The binder covered a surface of RayT, the REP element-mobilizing transposase from Tenacibaculum, where strands bearing aromatic, aliphatic and basic side chains were flanked by loops and helices. It lay against this surface with its first and third helices. All structures and outcomes described here were computed, and none was measured in an experiment.

Target sequence: MNETKLVKKSKSVYHFVLVTKSWGNQIPLNWQHIIIAEALNYCVVKEGLIIKGYWLKEKRLYLIIESIPSKLNYVLNVFAKQILKEIHEYNKLNNEFLASDMNSIIFNELFYKFPLYNQYIIKLITGKKVMFPYYNPHLVRLKDEINNYNYCSAIDYSGAIGPVIVQTN

Starting binder sequence: NSEEEEEAQDLEDALADQLEDWLASNGVPKAERKKAIERFRKKVRKLIGNNEASVAALDAVLKKFAEKYAKQ

Modelled complex:
């Protein structure tokens, strides 16, 4: 078999909207942003996660990542475990291993995960050109919100350094 | 309880925003987006209230509304 016959594990690009579950209701927003940003960076540094784009809003995270499919659930659970550690320290109310150590369940305890379908959001947070129709105030407001947000990869694509490690190439 | 009510509202809001952004990106006029969003929110609330609001069910409803209102 030559090399062209071998099935290489190819990376896929995933586009998610993660909606925080009730754990976020008891944690101040700025602390939630720090926890989530640090957990993303942990995954980049320790697990080789490639983040192509992100936008961390109140109660939701738009996330564009590269991963081989077989590692995706593992990396999402590492992300969740890092968050869960910080939530556990913050809360202390229900800390004695009440949560089962089941990989997919750990992530699902923190987030609902939906596909991100909106191509304008995808383009804006990955530094791509967006052509707005005349006088579309919805899309103008969306662009302004993204470009002025501190926890958004638009910062990184503009050449500055944001709080999350993004691969902009 | 109040935490579950907030979570349900956050979920509804996130999905409604995704639908609105999708429709706006596809050139759907504001008046039609408002109609779509109102109907969508009612459907999501009904699913949540009936304990039928799995991620798969909500995603399917979102796609159905997006296809219905963005076909033009």
């Amino acid at each position: 078999m030559n090399e062209t016959k071998l099935v290489k594990k190819s990376k896929s690009v995933y586009h998610f909207v993660l909606v925080t579950k009730s754990w976020g209701n008891q944690i101040p927003l700025n602390w939630q942003h720090i926890i989530i940003a640090e957990a993303l960076n942990y995954c980049v540094v320790k697990e080789g996660l490639i983040i192509k784009g992100y936008w961390l809003k109140e109660k939701r995270l738009y996330l564009i990542i590269e991963s081989i499919p077989s590692k995706l659930n593992y990396v999402l659970n590492v992300f969740a475990k890092q968050i869960l550690k910080e939530i556990h320290e913050y809360n202390k109310l229900n800390n004695e291993f009440l949560a089962s150590d089941m990989n997919s369940i750990i992530f699902n305890e923190l987030f609902y995960k939906f596909p991100l379908y909106n191509q304008y959001i995808i383009k804006l947070i990955t530094g791509k050109k967006v052509m707005f129709p005349y006088y579309n105030p919805h899309l103008v407001r969306l662009k302004d919100e993204i470009n002025n947000y501190n926890y958004c990869s638009a910062i990184d694509y503009s050449g500055a350094i944001g709080p999350v490690i993004v691969q902009t190439n | 309880n109040s935490e579950e009510e907030e979570e349900a509202q956050d979920l509804e809001d996130a999905l409604a925003d995704q639908l609105e952004d999708w429709l706006a990106s596809n050139g759907v006029p504001k008046a039609e987006r408002k109609k779509a969003i109102e109907r969508f929110r009612k459907k999501v609330r009904k699913l949540i209230g009936n304990n039928e609001a799995s991620v798969a069910a909500l995603d399917a409803v979102l796609k159905k509304f997006a296809e219905k209102y963005a076909k033009q």

Each mutant of the binder was made from, and compared with, the best design so far, called the baseline.

## Mutant 1: E6Q

Binder Glu6, in the first helix, lay against target Asn25 and hydrogen-bonded to it. With E6Q, predicted binding was essentially unchanged, and the baseline stayed. Gln6 only grazed Asn25, suggesting that the hydrogen bond contributed little.

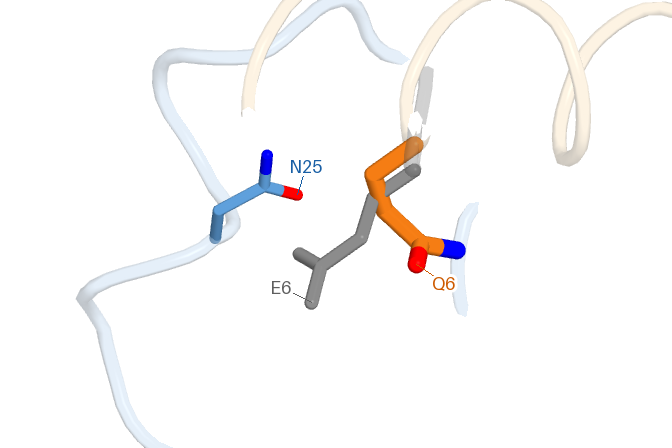
E6Q beside target Asn25, with the old side chain in gray, the new in orange and the target in blue. Here and below, any dashes link polar atoms that lie close in one sampled model; the discussion ignores those that don't recur across predictions.

## Mutant 2: E7D/L58I

Binder Glu7 contacted target Lys21 and hydrogen-bonded to Ser22 and Tyr112, while binder Leu58, in the third helix, rested on target Phe114. E7D/L58I gave a large predicted loss. Asp7 kept its neighbors but bonded only to the Ser22 backbone, and Ile58 had no stable target contact. Shorter reach at position 7, altered branching at 58, or both may have been responsible.

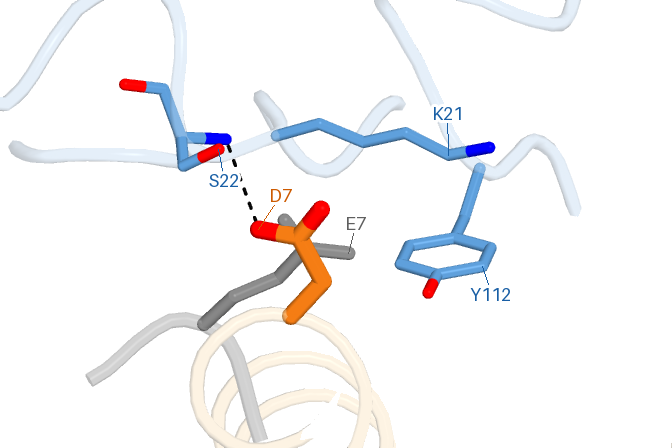
E7D with target Lys21, Ser22 and Tyr112.

## Mutant 3: E6V/D59N

Binder Glu6 bonded to target Asn25, and binder Asp59 lay against target Pro115 and Tyr117, hydrogen-bonding to the tyrosine. E6V/D59N was predicted to weaken binding greatly. Val6 scarcely reached Asn25, and Asn59 retained only Pro115. Because the Asn25 bond had seemed dispensable, separation from Tyr117 was the likelier cause, although valine's low helix propensity could also have mattered.

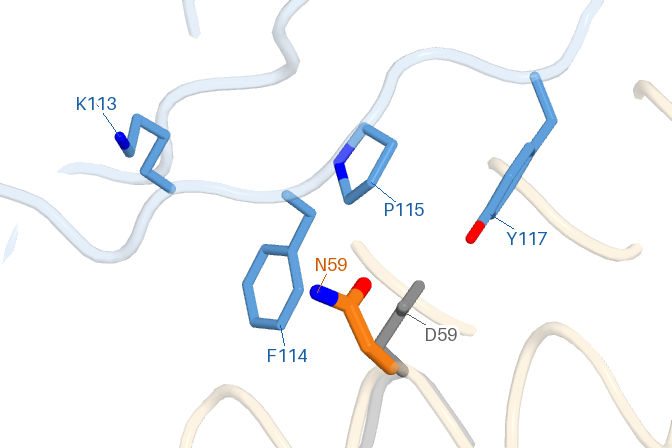
D59N with target Lys113, Phe114, Pro115 and Tyr117.

## Mutant 4: L15R/Q18V

Binder Leu15 touched target Phe114, and binder Gln18 hydrogen-bonded to the target backbone at Pro115 and Tyr117. Predicted binding was reduced for L15R/Q18V. Both new residues contacted Phe114, but the backbone bonds disappeared, the binder shifted, and its Glu7 lost hydrogen bonds. Placing a charge in a hydrophobic patch and removing a polar anchor were both plausible costs.

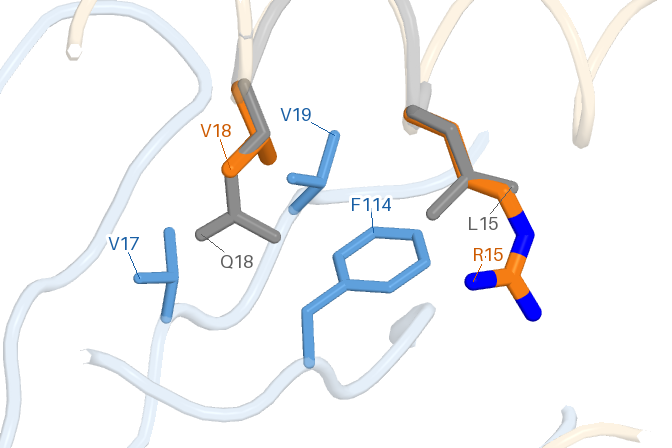
L15R/Q18V with target Val17, Val19 and Phe114, the old binder superposed on the new pose.

## Mutant 5: D21E/A24L

Binder Asp21 contacted target Ile121 and hydrogen-bonded to Asn118 and His138; binder Ala24 also touched that histidine. D21E/A24L made no appreciable difference to predicted binding. Leu24 remained on His138, while Glu21 switched to salt bridges with target Lys57 and Arg60 and a hydrogen bond to Tyr62. The new polar contacts apparently just offset those surrendered.

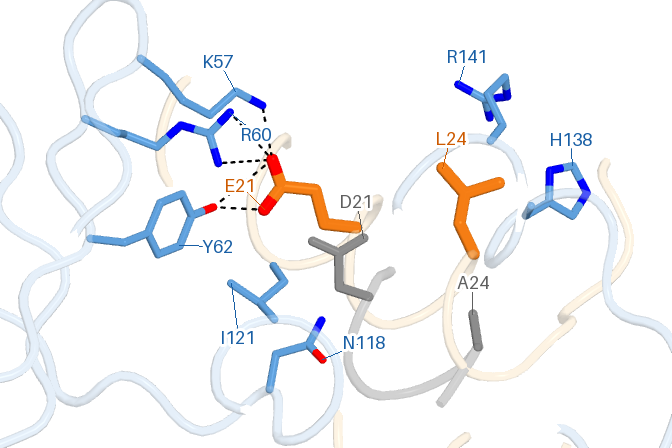
D21E/A24L with target residues including Lys57, Arg60, Tyr62 and His138.

## Mutant 6: Q18T

Q18T shortened the binder glutamine that bonded to the target backbone at Pro115 and Tyr117. Predicted binding stayed about level. Thr18 instead touched target Val17 and hydrogen-bonded to Arg60, whose salt bridge passed from binder Asp17 to Asp21. The backbone bonds thus seemed replaceable when other polar contacts compensated.

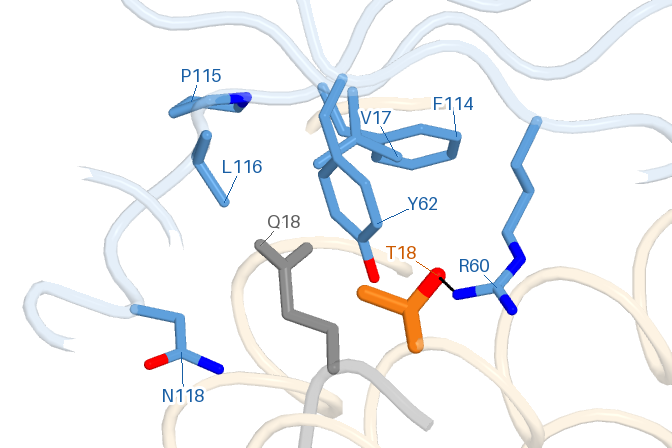
Q18T with target residues including Val17, Arg60 and Pro115.

## Mutant 7: E3D/E6Q

Binder Glu3 only brushed target Ser22, Asn25 and Gln26, whereas binder Glu6 bonded to Asn25. E3D/E6Q brought a predicted gain and became the baseline. Asp3 settled against Ser22 and took over the hydrogen bond to Asn25, leaving Gln6 with marginal contacts. Since E6Q alone had been neutral, the shorter acid at position 3 probably supplied the benefit, perhaps helped by the release of Asn25.

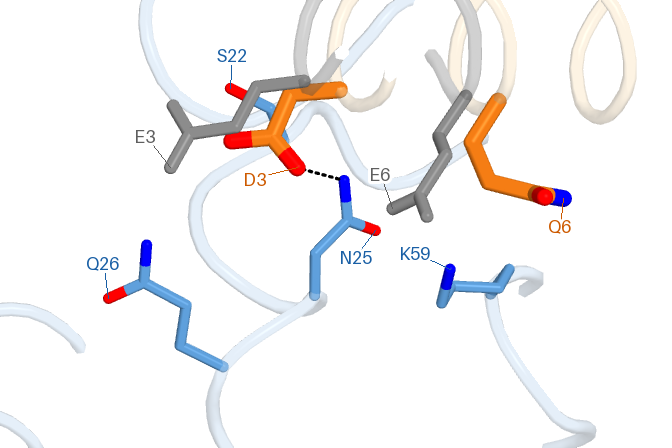
E3D/E6Q with target Ser22, Asn25, Gln26 and Lys59.

## Mutant 8: A66M

Binder Ala66, in the third helix, made no consistent contact with the target. A66M was predicted to strengthen binding and joined E3D/E6Q in the baseline. Met66 reached target Tyr117, and binder Asp21 gained contacts with target Ile121 and Leu142. The long, flexible methionine likely extended the nonpolar cover that binder Leu62 and Lys63 gave the tyrosine ring.

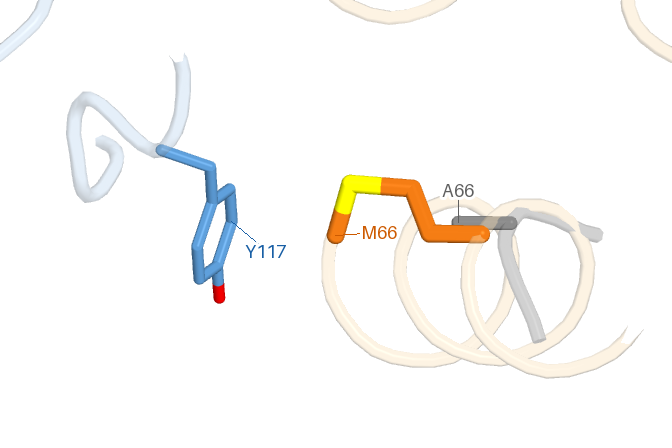
A66M with target Tyr117.

## Mutant 9: E20D

Binder Glu20 leaned on target His138. E20D left predicted binding effectively unchanged and was not retained. The shorter Asp20 hardly reached the histidine, so this contact appeared to be minor.

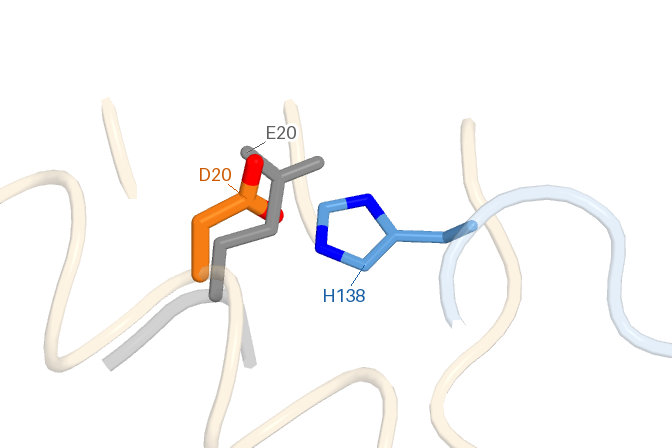
E20D with target His138.

## Mutant 10: G27A/L58I

Binder Gly27, in a loop, skimmed target Tyr134, and binder Leu58 sat against target Phe114. For G27A/L58I, predicted binding was sharply reduced. Neither new residue held a target contact, and the binder changed position. Isoleucine again failed to engage Phe114, but replacing a flexible loop glycine could also have been costly, and the two effects could not be separated.

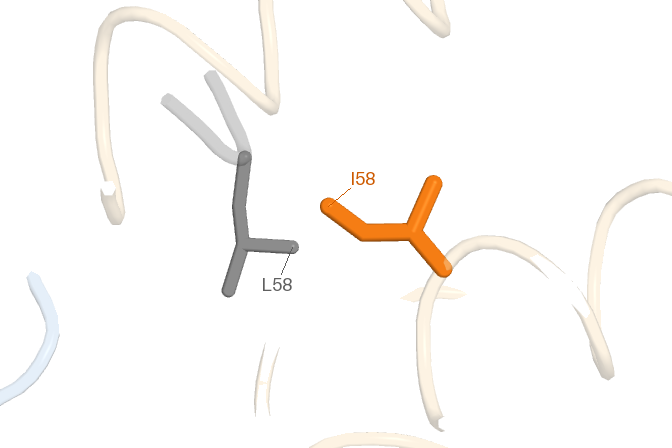
L58I, with the old binder superposed on the new pose and no target residue near enough to draw.

## Mutant 11: A14L

Binder Ala14 nestled against target Val19 and Arg60. A14L resulted in a predicted loss. Leu14 added contacts with target Val17 and Phe114, but farther along the helix, binder Glu20 parted from target His138, and binder Asp21 from target Ile121 and Leu142. The extra bulk may have propped the helix away from the surface.

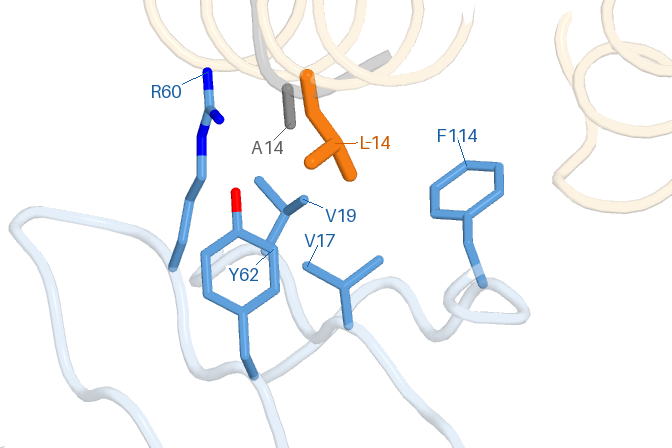
A14L with target Val17, Val19, Arg60, Tyr62 and Phe114.

## Mutant 12: D10G/D59E

Binder Asp10 formed a salt bridge with target Lys59, while binder Asp59 engaged target Pro115 and Tyr117. D10G/D59E was predicted to weaken binding. Gly10 gave up the salt bridge, and Glu59 kept the hydrogen bond to Tyr117 but no longer lay against it. The missing charge pair, a helix loosened by glycine, or a poorer fit of the longer acid could each have contributed.

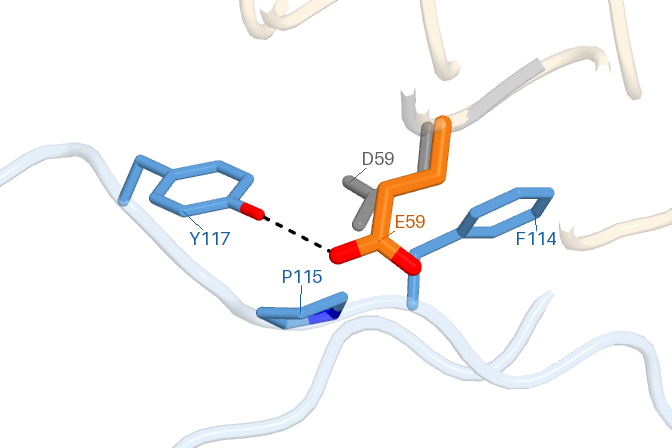
D59E with target Phe114, Pro115 and Tyr117.

## Mutant 13: G27M

G27M replaced the binder's loop glycine, which had only a glancing contact with target Tyr134. The predicted loss was large. Met27 found no lasting partner, and the binder moved, losing contacts such as that of its Ala14 with target Val19. Glycine probably permitted a turn unfavorable to residues with side chains, which would also fit the shift seen with G27A/L58I.

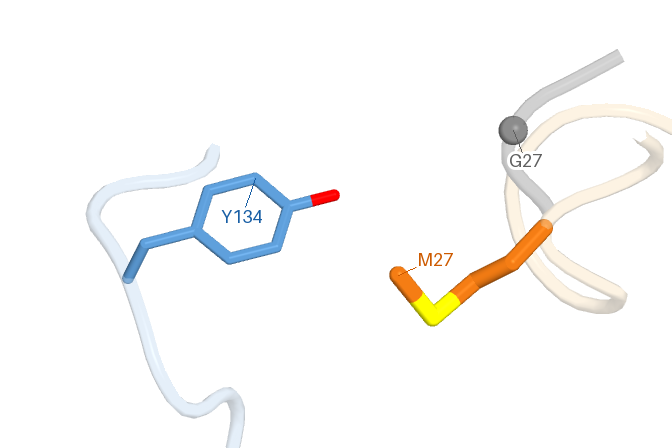
G27M with target Tyr134, the old binder superposed on the new pose.

## Mutant 14: L11H/S25P

Binder Leu11 rested on target Tyr112 and Phe114, while binder Ser25 now lightly touched target Asn118, Tyr120 and Leu139. L11H/S25P greatly reduced predicted binding. The mutant could not be placed reliably on the target, so contacts offered no explanation. Histidine may have been too polar for the aromatic patch, and proline may have disrupted the first helix.

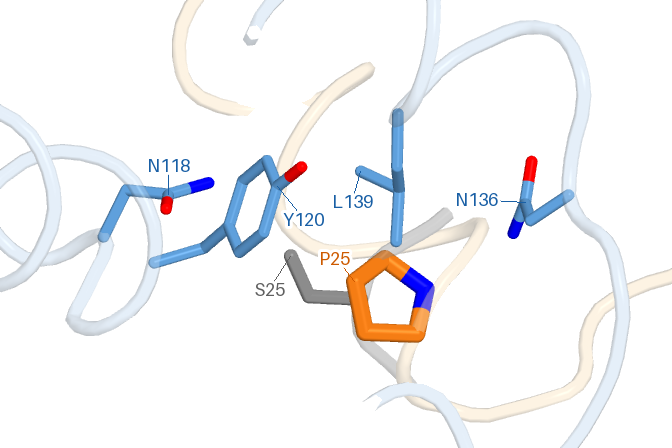
S25P with target Asn118, Tyr120, Asn136 and Leu139, the mutant superposed on the baseline pose.

## Mutant 15: A24G

In the baseline, binder Ala24 touched target His138 and Leu139, and its backbone hydrogen-bonded to target Asn136. A24G was predicted to be roughly neutral and was set aside. Gly24 kept only the backbone bond, but new contacts from binder Trp22 and Ser25 may have made up for the missing methyl group.

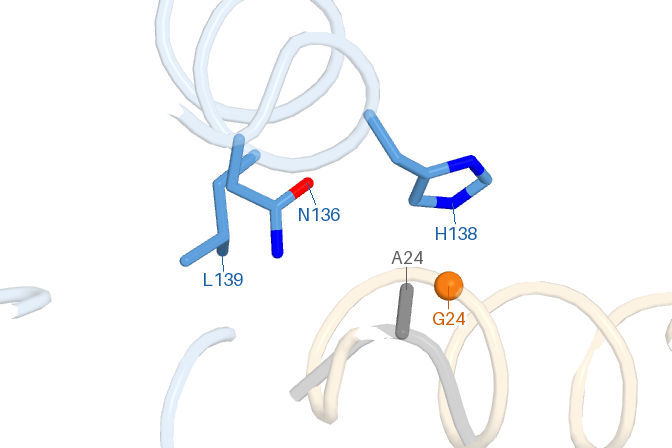
A24G with target Asn136, His138 and Leu139.

## Mutant 16: D17E/D21N

Binder Asp17 made a salt bridge to target Arg60, and binder Asp21 contacted target Asn118, Ile121, His138 and Leu142. D17E/D21N left predicted binding much as it was. Glu17 kept the bridge and also reached target Lys57 and Tyr62, with no evident net benefit. Asn21 preserved the aspartate's contacts, suggesting that they did not require a charge.

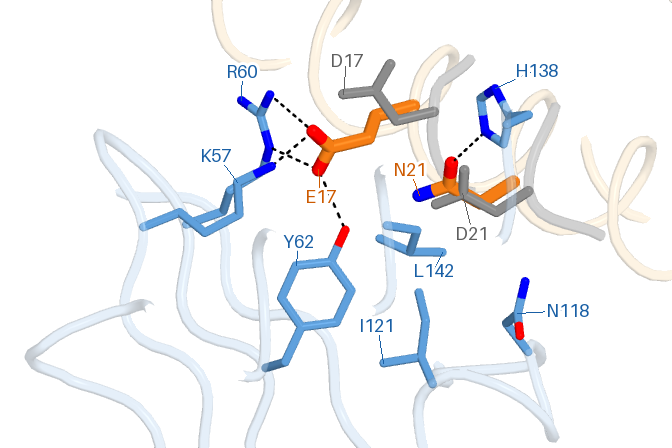
D17E/D21N with target residues including Lys57, Arg60, Asn118 and His138.

## The final design and what the target favored

The best design was mutant 8, which carried E3D/E6Q/A66M. Its predicted binding was improved over the start, and its interface was modelled with confidence.

Final binder sequence: NSDEEQEAQDLEDALADQLEDWLASNGVPKAERKKAIERFRKKVRKLIGNNEASVAALDAVLKKFMEKYAKQ

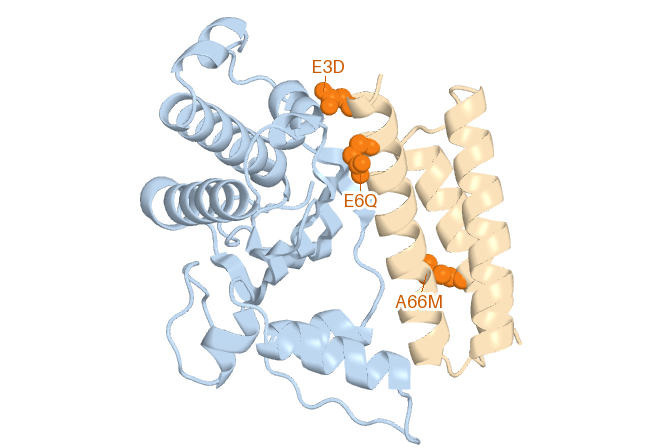
The final complex, with the target in pale blue, the binder in pale orange and the E3D/E6Q/A66M side chains as orange spheres.

The predictions favored nonpolar cover for the target's aromatic residues: binder Leu11, Leu15, Val55 and Leu58 over the patch formed by target Tyr112 and Phe114, and binder Leu62 and Met66 on target Tyr117. Around this core, they favored acids of suitable reach, with binder Asp3 at target Asn25, Glu7 at target Ser22 and Tyr112, Asp10 at target Lys59, and Asp59 at target Tyr117. Much of this evidence came from paired mutations, and binder Val55 and Leu62 were never varied.

Binder positions 6, 17, 18, 20 and 21 tolerated certain other polar residues, and position 24 accepted both smaller and larger ones, but added salt bridges brought no predicted gain. The predictions favored keeping the binder's position 14 small and its position 27 glycine. Less certainly, they argued against isoleucine at 58, polar or charged replacements for the leucines facing the aromatic patch, and proline in the first helix.